The target is an HPr domain-containing protein from Eubacteriales, and the sequence used here may be just one domain of it. The binder is a 126-residue nanobody.

Target sequence: MTFYVKLNEINDVYKLVETLLAFNGEVDMTSGRYTVDGRSILGIFSLDLRKPVKVTLHKGQGEDADKGMDALMEKLKPFLCDPE

Starting nanobody: QVQLQESGGGLVQAGGSLRLSCAASGGISSFIAMAWFRQAPGKAREFAAGILSSGDGTDYEDSVKGRFTISRDNAKNTMYLQMNSLKPEDTAVYYCAARANIHYDGIGPEGWANYWGKGTQVTVSS

Structure prediction before any mutation:
């Protein structure tokens, strides 16, 4: 699943990453040609955070891979934005 | 006015240890993060270890995880990298980096920080 987020201050990054730690799977964050682990706060600083950042969720393995997705998406709402 | 000065590099045998220091002049409390990057001969500069201003958030490149420990002393405006169980593959110039703002117009590894030190050589012989 793919969506865009806007990170205006450092606390946005802390809260977004904390929220994404609950996701069962891999999280990629992309800006231009650079893709980083979306759960690595320090890696995220390699991206151009002045612009919306593309987030891609890769669901993990297991019987409960989809469990909690609605709750996760509700917690992500404060960060969501349109593409550039 | 921010200047970053690395120290503690040198030649060490494989399996040995070194402790790098990065002293920051001016106001270090305004940085949101600091890091160590390294550049081996003929290779791109790459992230090795980083620390958030809170001191609770650290991250490490996979190849150094468990061997390197990043820390910071806010009273001395100094960041440290304790490097244990050194391998010849750790041979590189190590750079101190400091990021002041969340919105910075650099991208990629070299765009990670507003301020960079001059680097200190670490050489690990087999």
């Amino acid at each position: 699943m793919t969506f865009y987020v806007k990170l205006n201050e450092i606390n946005d990054v802390y809260k977004l990453v904390e929220t994404l730690l609950a996701f069962n799977g891999e999280v990629d964050m992309t800006s231009g040609r650079y893709t980083v682990d979306g759960r690595s706060i320090l890696g995220i600083f390699s991206l151009d955070l002045r612009k919306p950042v593309k987030v891609t969720l890769h669901k993990g393995q297991g019987e409960d891979a989809d469990k909690g997705m609605d709750a996760l998406m509700e917690k992500l709402k404060p960060f969501l934005c349109d593409p550039e | 006015q921010v200047q970053l000065q690395e120290s503690g590099g040198g030649l060490v045998q494989a399996g040995g240890s070194l402790r790098l220091s990065c002293a920051a002049s001016g106001g270090i409390s305004s940085f949101i993060a600091m890091a160590w990057f390294r550049q081996a001969p003929g290779k791109a500069r790459e992230f090795a270890a980083g620390i958030l201003s809170s001191g609770d958030g650290t991250d490490y490149e996979d190849s150094v995880k468990g061997r390197f420990t990043i820390s910071r002393d806010n009273a001395k405006n100094t960041m440290y990298l304790q490097m244990n169980s050194l391998k010849p593959e750790d041979t590189a110039v190590y750079y101190c980096a400091a990021r002041a703002n969340i919105h910075y117009d650099g991208i990629g590894p070299e765009g990670w920080a507003n301020y960079w030190g001059k680097g200190t050589q670490v050489t690990v012989s087999s």

The site on the target has a largely hydrophobic helical surface that includes Ile10, Ile41, Leu42 and Phe45, bordered by a strand carrying Tyr34 and by polar loops around Asn8 and Arg50. Each chain is numbered sequentially, with no antibody numbering scheme. Every structure and outcome here is a computer's prediction, and none is a laboratory measurement. All mutations are in the nanobody, and each candidate is built on and compared with the best design so far.

The first candidate is Ala33Ile, in CDR1, where the alanine rests against the target's Phe45. The modelled interaction gets weaker, and no reliable pose emerges. A methyl group probably fits beside the ring where a branched side chain cannot.

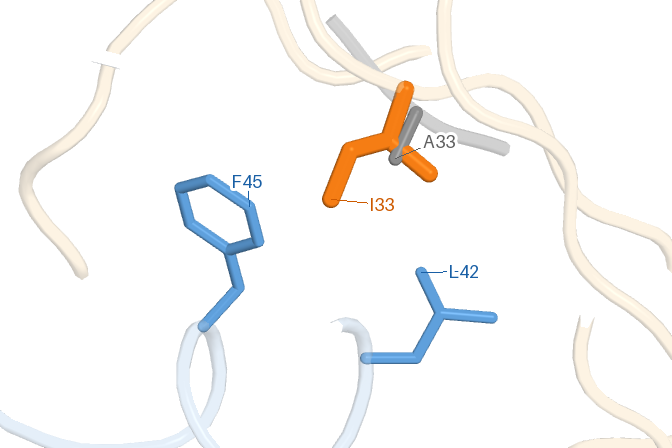
Ala33Ile beside the target's Leu42 and Phe45, with the old side chain in gray, the new one in orange and target residues in blue, as in all the close-ups. Each close-up shows one of several predicted models, with close polar atoms joined by dashes; the text follows the consensus of the predictions, so the two can differ.

The next pairs Thr58Phe with Arg99Tyr. Thr58, in CDR2, grazes the target's Leu42, while Arg99, in CDR3, lies against the target's Phe45 and hydrogen-bonds to its backbone. Computed binding goes down, leaving the complex poorly defined. Tyrosine may be unable to copy arginine's combination of flexible reach and hydrogen bonding, though either mutation could be responsible.

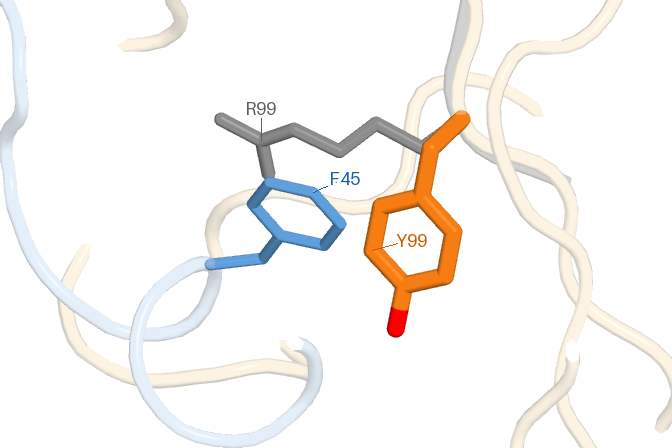
Arg99Tyr near the target's Phe45, overlaid on the earlier pose.

Ile51Phe and Pro109Val alter CDR2 and CDR3 residues that lightly touch the target's Leu42 and Tyr34, respectively. The prediction comes out about level, so neither is kept. Phe51 remains marginal, Val109 finds no lasting contact, and the binder's Asp59 stops packing on the target's Leu42. These contacts seem to contribute little here.

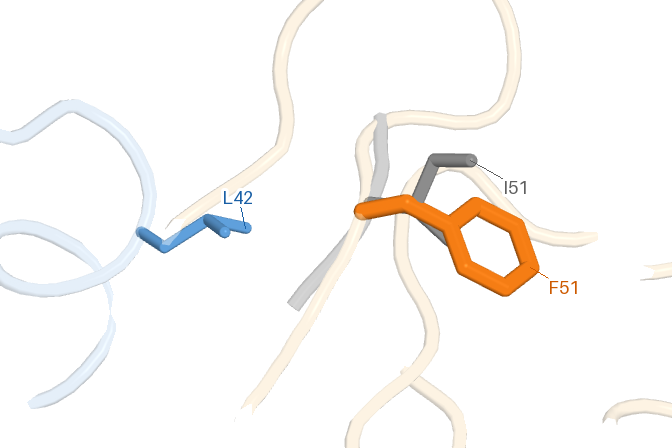
Ile51Phe near the target's Leu42.

Another candidate combines Gly50Met, Ser53Arg, Arg99Tyr and Gly111Asp. Gly50 and Gly111 skim the target's Leu42 and Phe45, respectively, Ser53 has no stable contact, and Arg99 holds the target's Phe45. This is expected to be a weaker binder, and it cannot be placed with confidence. Losing the arginine is a plausible cause, as is adding side chains where glycines approach the hydrophobic surface.

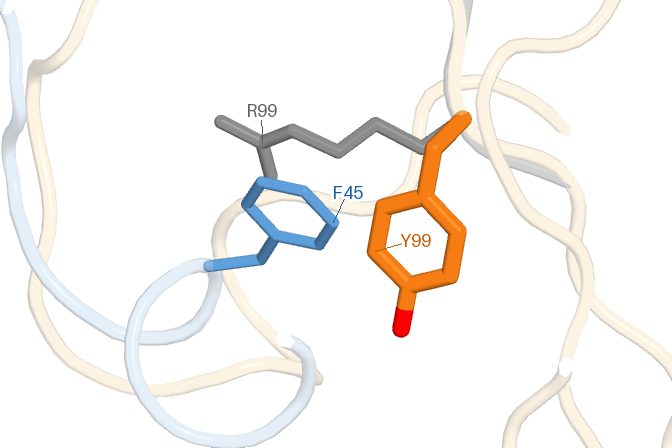
Arg99Tyr and the target's Phe45, with this variant overlaid on the earlier pose.

Arg99Val, Asp105Tyr, Gly108Phe and Pro109Met all fall in CDR3. Besides Arg99's hold on the target's Phe45, they affect a backbone-to-backbone hydrogen bond from Gly108 to the target's Ser46, and the light contacts of Asp105 and Pro109 with the target's Arg50 and Tyr34. The candidate comes out behind in the prediction, without a dependable pose. Added hydrophobic bulk apparently fails to replace the loop's polar contacts.

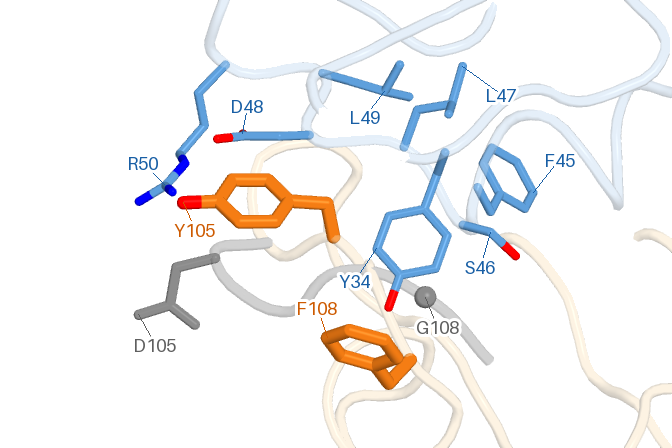
Asp105Tyr and Gly108Phe near the target's Tyr34 and its stretch from Phe45 to Arg50, overlaid on the earlier pose.

Next come Asp59Lys, Arg99Glu, Tyr104Gln and Pro109Trp. Asp59, in CDR2, hydrogen-bonds to the target's Ser40 and packs on its Leu42. Arg99 engages the target's Phe45, and Tyr104 and Pro109 brush its Arg50 and Tyr34. The result is a weaker modelled interaction with no settled arrangement. The charge reversals are likely culprits, particularly as glutamate cannot donate arginine's hydrogen bond to a backbone carbonyl.

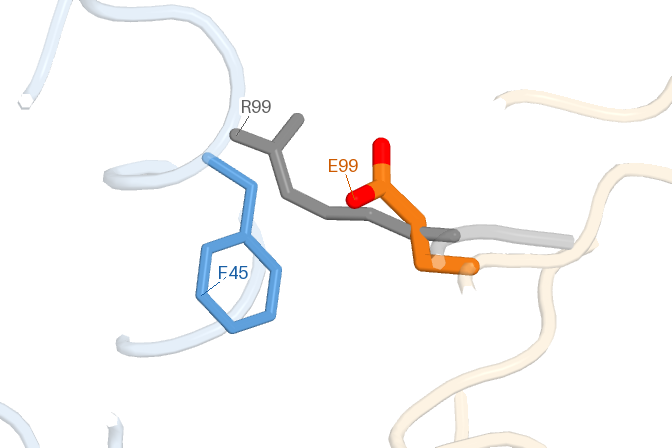
Arg99Glu beside the target's Phe45, overlaid on the earlier pose.

Ser53Gly, Asp105Glu, Gly108Thr and Trp112Phe follow. Ser53 has no regular partner, Asp105 grazes the target's Arg50, and Gly108 bonds to its Ser46. Trp112, in CDR3, packs on the target's Leu42 and Phe45 and hydrogen-bonds to that leucine's backbone. Computed binding is essentially unchanged, and the starting design stays.

Phe112 preserves the packing, but the hydrogen bonds from positions 108 and 112 disappear, as does one from the binder's His103 to the target's Leu7. Meanwhile the binder's Phe37, Leu52 and Ser54 gain packing on the target's Leu42, Val17 and Tyr14, respectively, which may offset the losses.

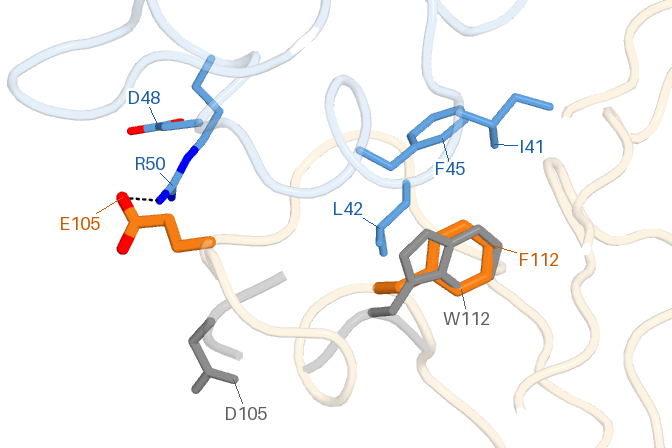
Trp112Phe and Asp105Glu near the target's Leu42, Phe45 and Arg50, with the old binder overlaid on the new pose.

Ile102Lys is tried with Gly108Gln. Ile102, in CDR3, nestles among the target's Glu9, Ile10 and Leu49, and Gly108 makes its backbone bond to the target's Ser46. The pair is expected to give a weaker binder, and no convincing pose is found. Burying lysine's charge beside hydrophobic residues would be costly even with a glutamate nearby, although the glutamine may contribute.

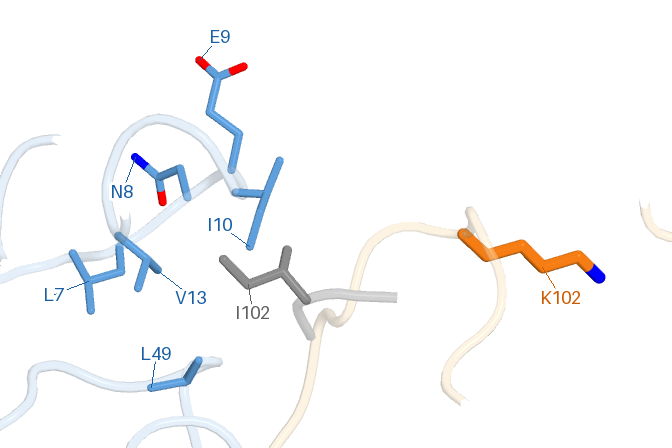
Ile102Lys among the target's Leu7 to Ile10, Val13 and Leu49, overlaid on the earlier pose.

The following candidate carries Asn101Ser, His103Tyr, Ile107Glu and Gly108Asp, all in CDR3. Asn101 has no persistent contact. His103 packs on the target's Asn8, Leu49 and Arg50 and bonds to the backbone of its Leu7 and Leu49. Ile107 lies against the target's Asp48, and Gly108 bonds to its Ser46. The modelled interaction gets much stronger, making this the best design so far.

Tyr103 still packs on the target's Leu49 and Arg50 and now bonds to the backbone of its Asn8. Glu107 forms a salt bridge with the target's Arg33, and both packs on and hydrogen-bonds to its Tyr34. Ser101 and Asp108 make no steady contact, and the binder's Asp59 and Trp112 lose their hydrogen bonds. A carboxylate plausibly suits this polar edge better than isoleucine, but the gain belongs to the group of mutations.

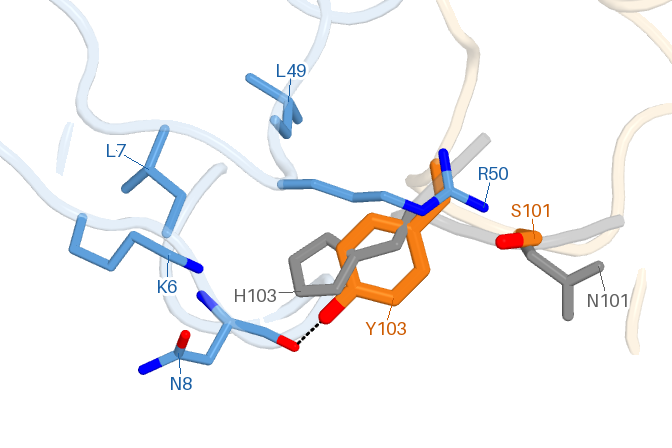
His103Tyr and Asn101Ser near the target's Lys6 to Asn8, Leu49 and Arg50.

On this new background, Ser54Tyr replaces a CDR2 serine that now hydrogen-bonds to the target's Tyr14. Computed binding goes up, and the mutation is carried forward. Tyr54 bonds to the same residue through its own backbone. The benefit belongs to this mutation alone, yet the contacts do not explain what the ring adds.

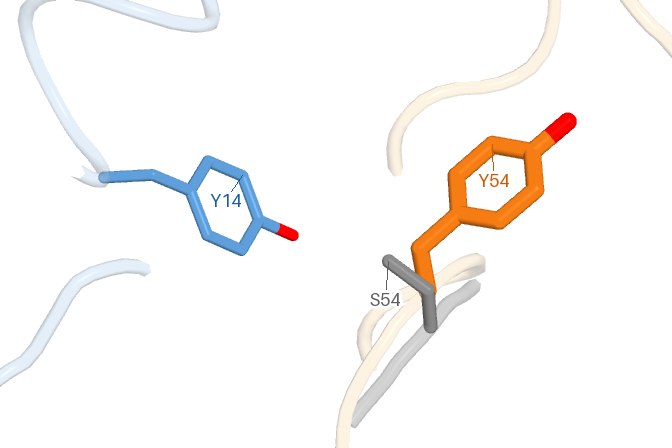
Ser54Tyr beside the target's Tyr14.

Asp59Glu, Tyr103Phe, Tyr104Thr and Trp112Tyr are then made together. Asp59 packs on the target's Leu42, which Trp112 now only skims. Tyr103 bonds to the target's Asn8 and rests on its Leu49 and Arg50, and Tyr104 packs on its Ser46. The candidate falls far behind in the prediction.

Glu59, Thr104 and Tyr112 gain hydrogen bonds to the target's Ser40, Arg50 and Leu42, respectively. However, Phe103 packs without a hydrogen bond, Glu107 loses its salt bridge, Tyr54 loses its bond, and Ile102 shifts off the target's Ile10. These losses may outweigh the gains, though no single cause is isolated.

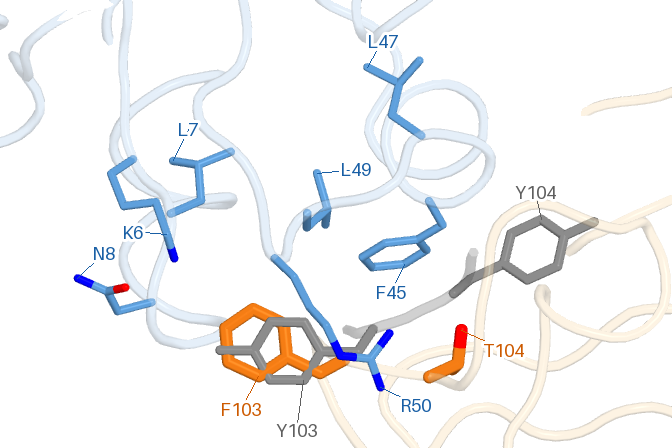
Tyr103Phe and Tyr104Thr near the target's Lys6 to Asn8, Phe45, Leu49 and Arg50.

Another set comprises Tyr54Trp, Gly57Asn, Tyr103His and Gly106Gln. The tyrosines bond to the target's Tyr14 and Asn8, while Gly57 grazes its Leu42 and Gly106 its Tyr34 and Ser46. A much weaker binder is expected, with no trustworthy pose. The starting design holds a pose with His103, so crowding at the other positions may be involved.

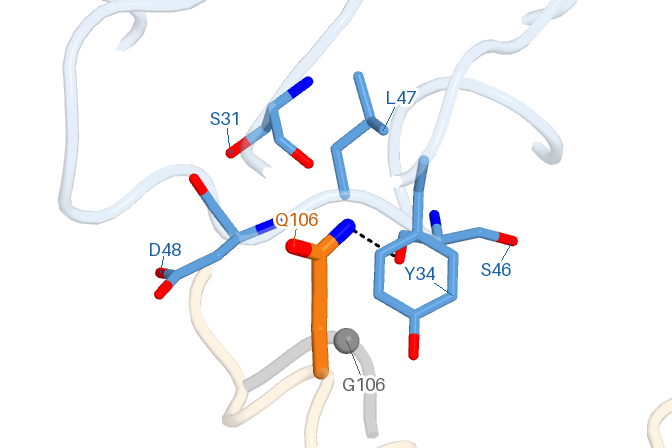
Gly106Gln near the target's Ser31, Tyr34 and Ser46 to Asp48.

Tyr104Thr is next paired with Asp108Gly, a return to the starting residue. Tyr104 packs on the target's Ser46, and Asp108 has no consistent partner. This candidate comes out ahead in the prediction and becomes the best design so far.

The backbone of Thr104 bonds to the target's Arg50, and Gly108 recovers its backbone bond to the target's Ser46. Asp59 again bonds to the target's Ser40, and Ile102 leaves the target's Leu49 while reaching its Leu7 and Val13. Tyr54 and Tyr103 lose their bonds to the target's Tyr14 and Asn8. Smaller side chains may let CDR3 settle closer, but Thr104 also appears in an earlier losing candidate, so context matters.

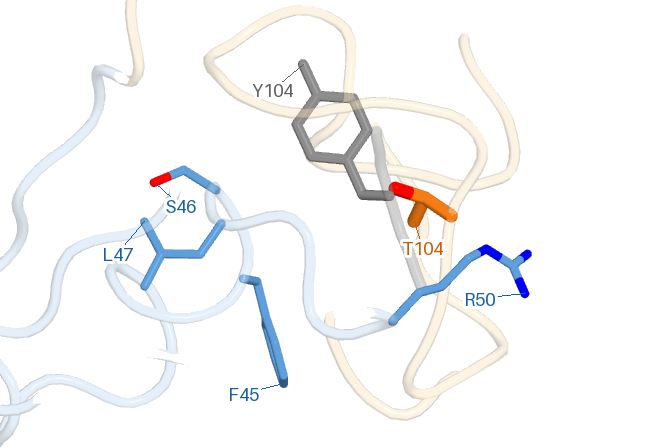
Tyr104Thr near the target's Phe45, Ser46, Leu47 and Arg50.

Glu107Leu and Gly108Val change the restored glycine, bonded to the target's Ser46, and its neighbor. Glu107 now packs on the target's Tyr34 and Asp48, close to the latter's like charge. Computed binding goes down sharply. Leu107 finds no stable contact, Val108 trades the hydrogen bond for packing, Pro109 leaves the target's Tyr34, and Trp112 loses its bond to the target's Leu42. Any relief of charge repulsion seems outweighed by disturbance of the loop.

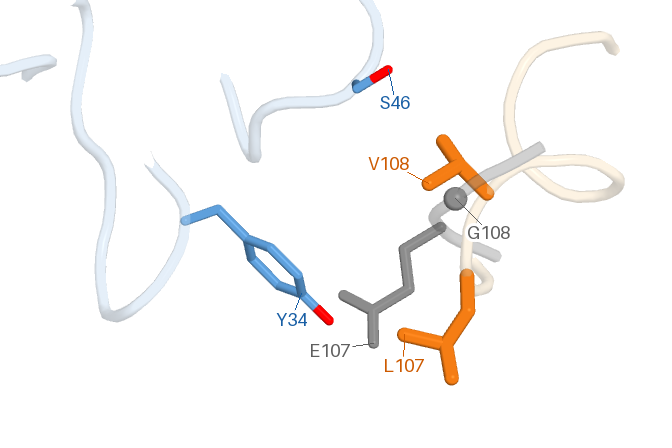
Glu107Leu and Gly108Val near the target's Tyr34 and Ser46, with the old binder overlaid on the new pose.

Leu52Ile, Gly57Phe, Ile102Phe and Thr104Ser span CDR2 and CDR3. Leu52 packs on the target's Ile41 and Leu42, and Gly57 brushes that leucine. Ile102 sits against the target's Leu7 to Ile10 and Val13, and Thr104 bonds to its Arg50. The modelled interaction becomes far weaker.

Packing nevertheless spreads, with Ile52 and Phe57 covering the target's Tyr14, Ile41 and Leu42, and Phe102 extending to its Phe45 and Leu49. But the binder's Ile32, in CDR1, loses its hold on the target's Ile10 and Phe45, and Ser104 only grazes the target's Arg50. The new rings may displace well-fitted contacts.

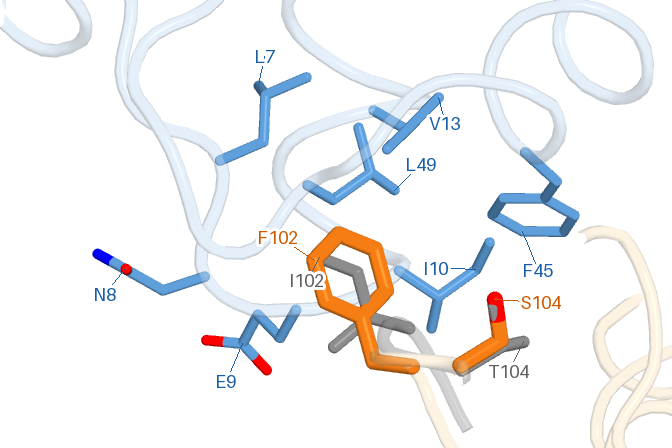
Ile102Phe and Thr104Ser near the target's Leu7 to Ile10, Val13, Phe45 and Leu49.

Ala33Leu and Arg99Lys both change residues that pack on the target's Phe45, with Arg99 also bonding to its backbone. The prediction puts this candidate far behind and offers no firm pose. Leucine probably crowds the ring, as isoleucine seems to. Lysine keeps the charge but lacks arginine's flat guanidinium group, which may add to the loss.

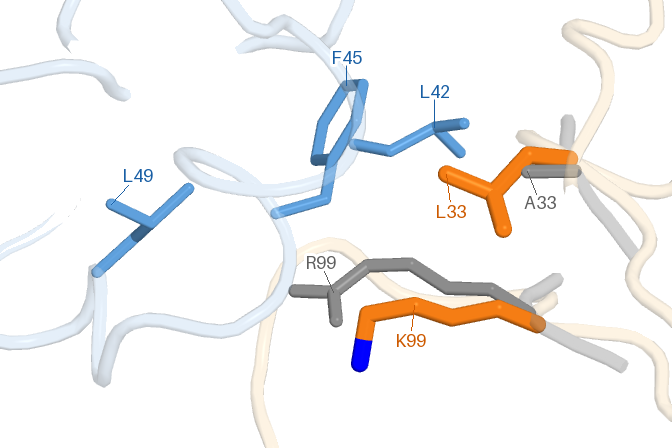
Ala33Leu and Arg99Lys near the target's Leu42, Phe45 and Leu49.

Gly50Ala adds a methyl group to a CDR2 residue that just reaches the target's Leu42. Computed binding goes down. Ala50 does pack on the leucine, but the binder's Thr104 loses its bond to the target's Arg50. Even this small addition may be enough to shift how the nanobody sits.

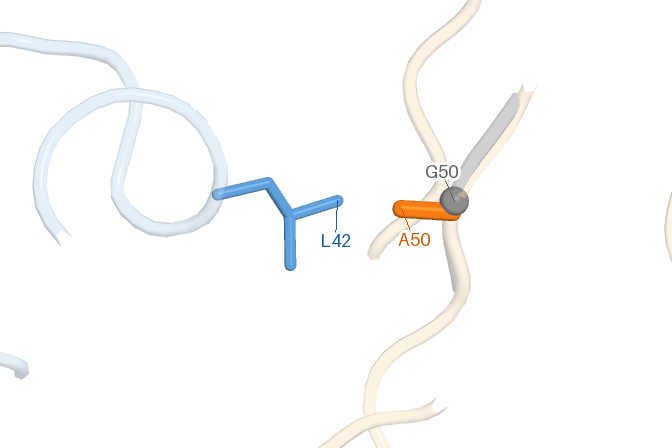
Gly50Ala beside the target's Leu42.

Tyr103Val comes with Asp105Glu. Tyr103 now hydrogen-bonds to the target's Lys6 and the backbone of its Leu7, while packing on its Leu49 and Arg50. Asp105 forms a salt bridge with that arginine. This is expected to be a weaker binder.

Val103 keeps the packing without the hydrogen bonds, Glu105 loses the salt bridge, and Thor's smaller-scale analogue at position 104, the threonine, loses its backbone bond. Asp105Glu also appears in an earlier neutral candidate, before the salt bridge forms, so reach and polarity probably matter more once these contacts are in place.

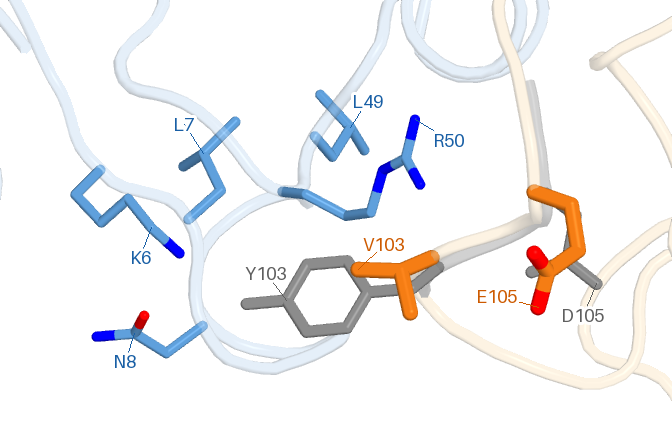
Tyr103Val and Asp105Glu near the target's Lys6 to Asn8, Leu49 and Arg50.

Arg99Leu, Glu107Asp, Gly108Pro and Gly111Asp again concern CDR3. Arg99 holds the target's Phe45, which Gly111 skims, Glu107 lies on its Tyr34 and Asp48, and Gly108 bonds to its Ser46. The modelled interaction gets much weaker, and the pose is uncertain. Leucine cannot make arginine's hydrogen bond, and proline constrains the backbone and has no amide hydrogen, so several causes are possible.

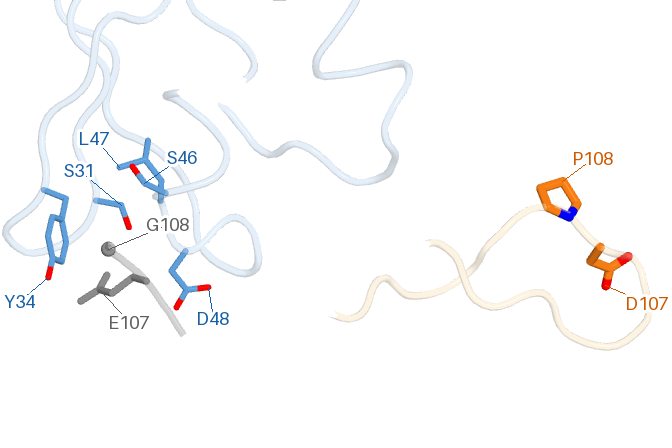
Glu107Asp and Gly108Pro near the target's Ser31, Tyr34 and Ser46 to Asp48, overlaid on the earlier pose.

The best design overall carries Ser54Tyr, Asn101Ser, His103Tyr, Tyr104Thr and Ile107Glu. It is expected to be a much stronger binder than the starting nanobody, although its interface is predicted with only moderate confidence.

Final nanobody: QVQLQESGGGLVQAGGSLRLSCAASGGISSFIAMAWFRQAPGKAREFAAGILSYGDGTDYEDSVKGRFTISRDNAKNTMYLQMNSLKPEDTAVYYCAARASIYTDGEGPEGWANYWGKGTQVTVSS

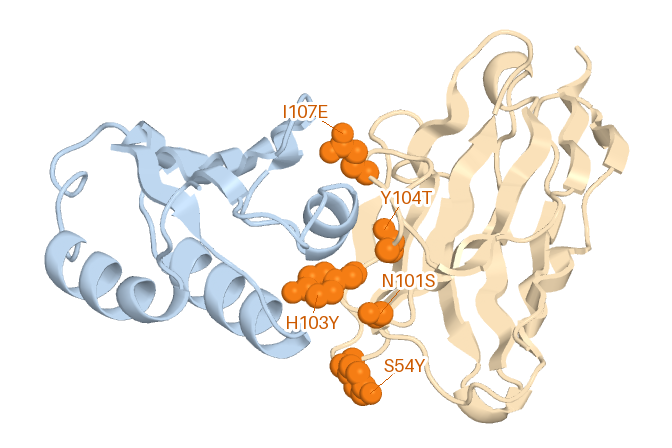
The whole final complex, with the target in pale blue, the binder in pale orange and the side chains that differ from the start as orange spheres.

The predictions favor a binder that fits closely around the target's Leu42 and Phase-matched neighbor Phe45, using hydrophobic Ile32 and Leu52, a large aromatic ring such as Trp112, and very small residues at Ala33 and Gly50. They favor keeping Arg99 for both packing and backbone hydrogen bonding, since every candidate that replaces it loses a reliable pose, though it is never changed alone. Binder position 102 appears to need an aliphatic side chain against the target's Ile10 and Val13, and position 54 does better with tyrosine than serine.

Around this core, the predictions favor polar contacts: the binder's Tyr103 with the target's Lys6 and Leu7, Thr104 and Asp105 with its Arg50, Glu107 beside its Tyr34, Gly108 with its Ser46, and Asp59 with its Ser40. These preferences rest on mutations made in groups and are less certain. The changes to avoid are added bulk at binder positions 33 and 50, charge in the hydrophobic patch, and extra packing that comes at the expense of CDR3's hydrogen bonds.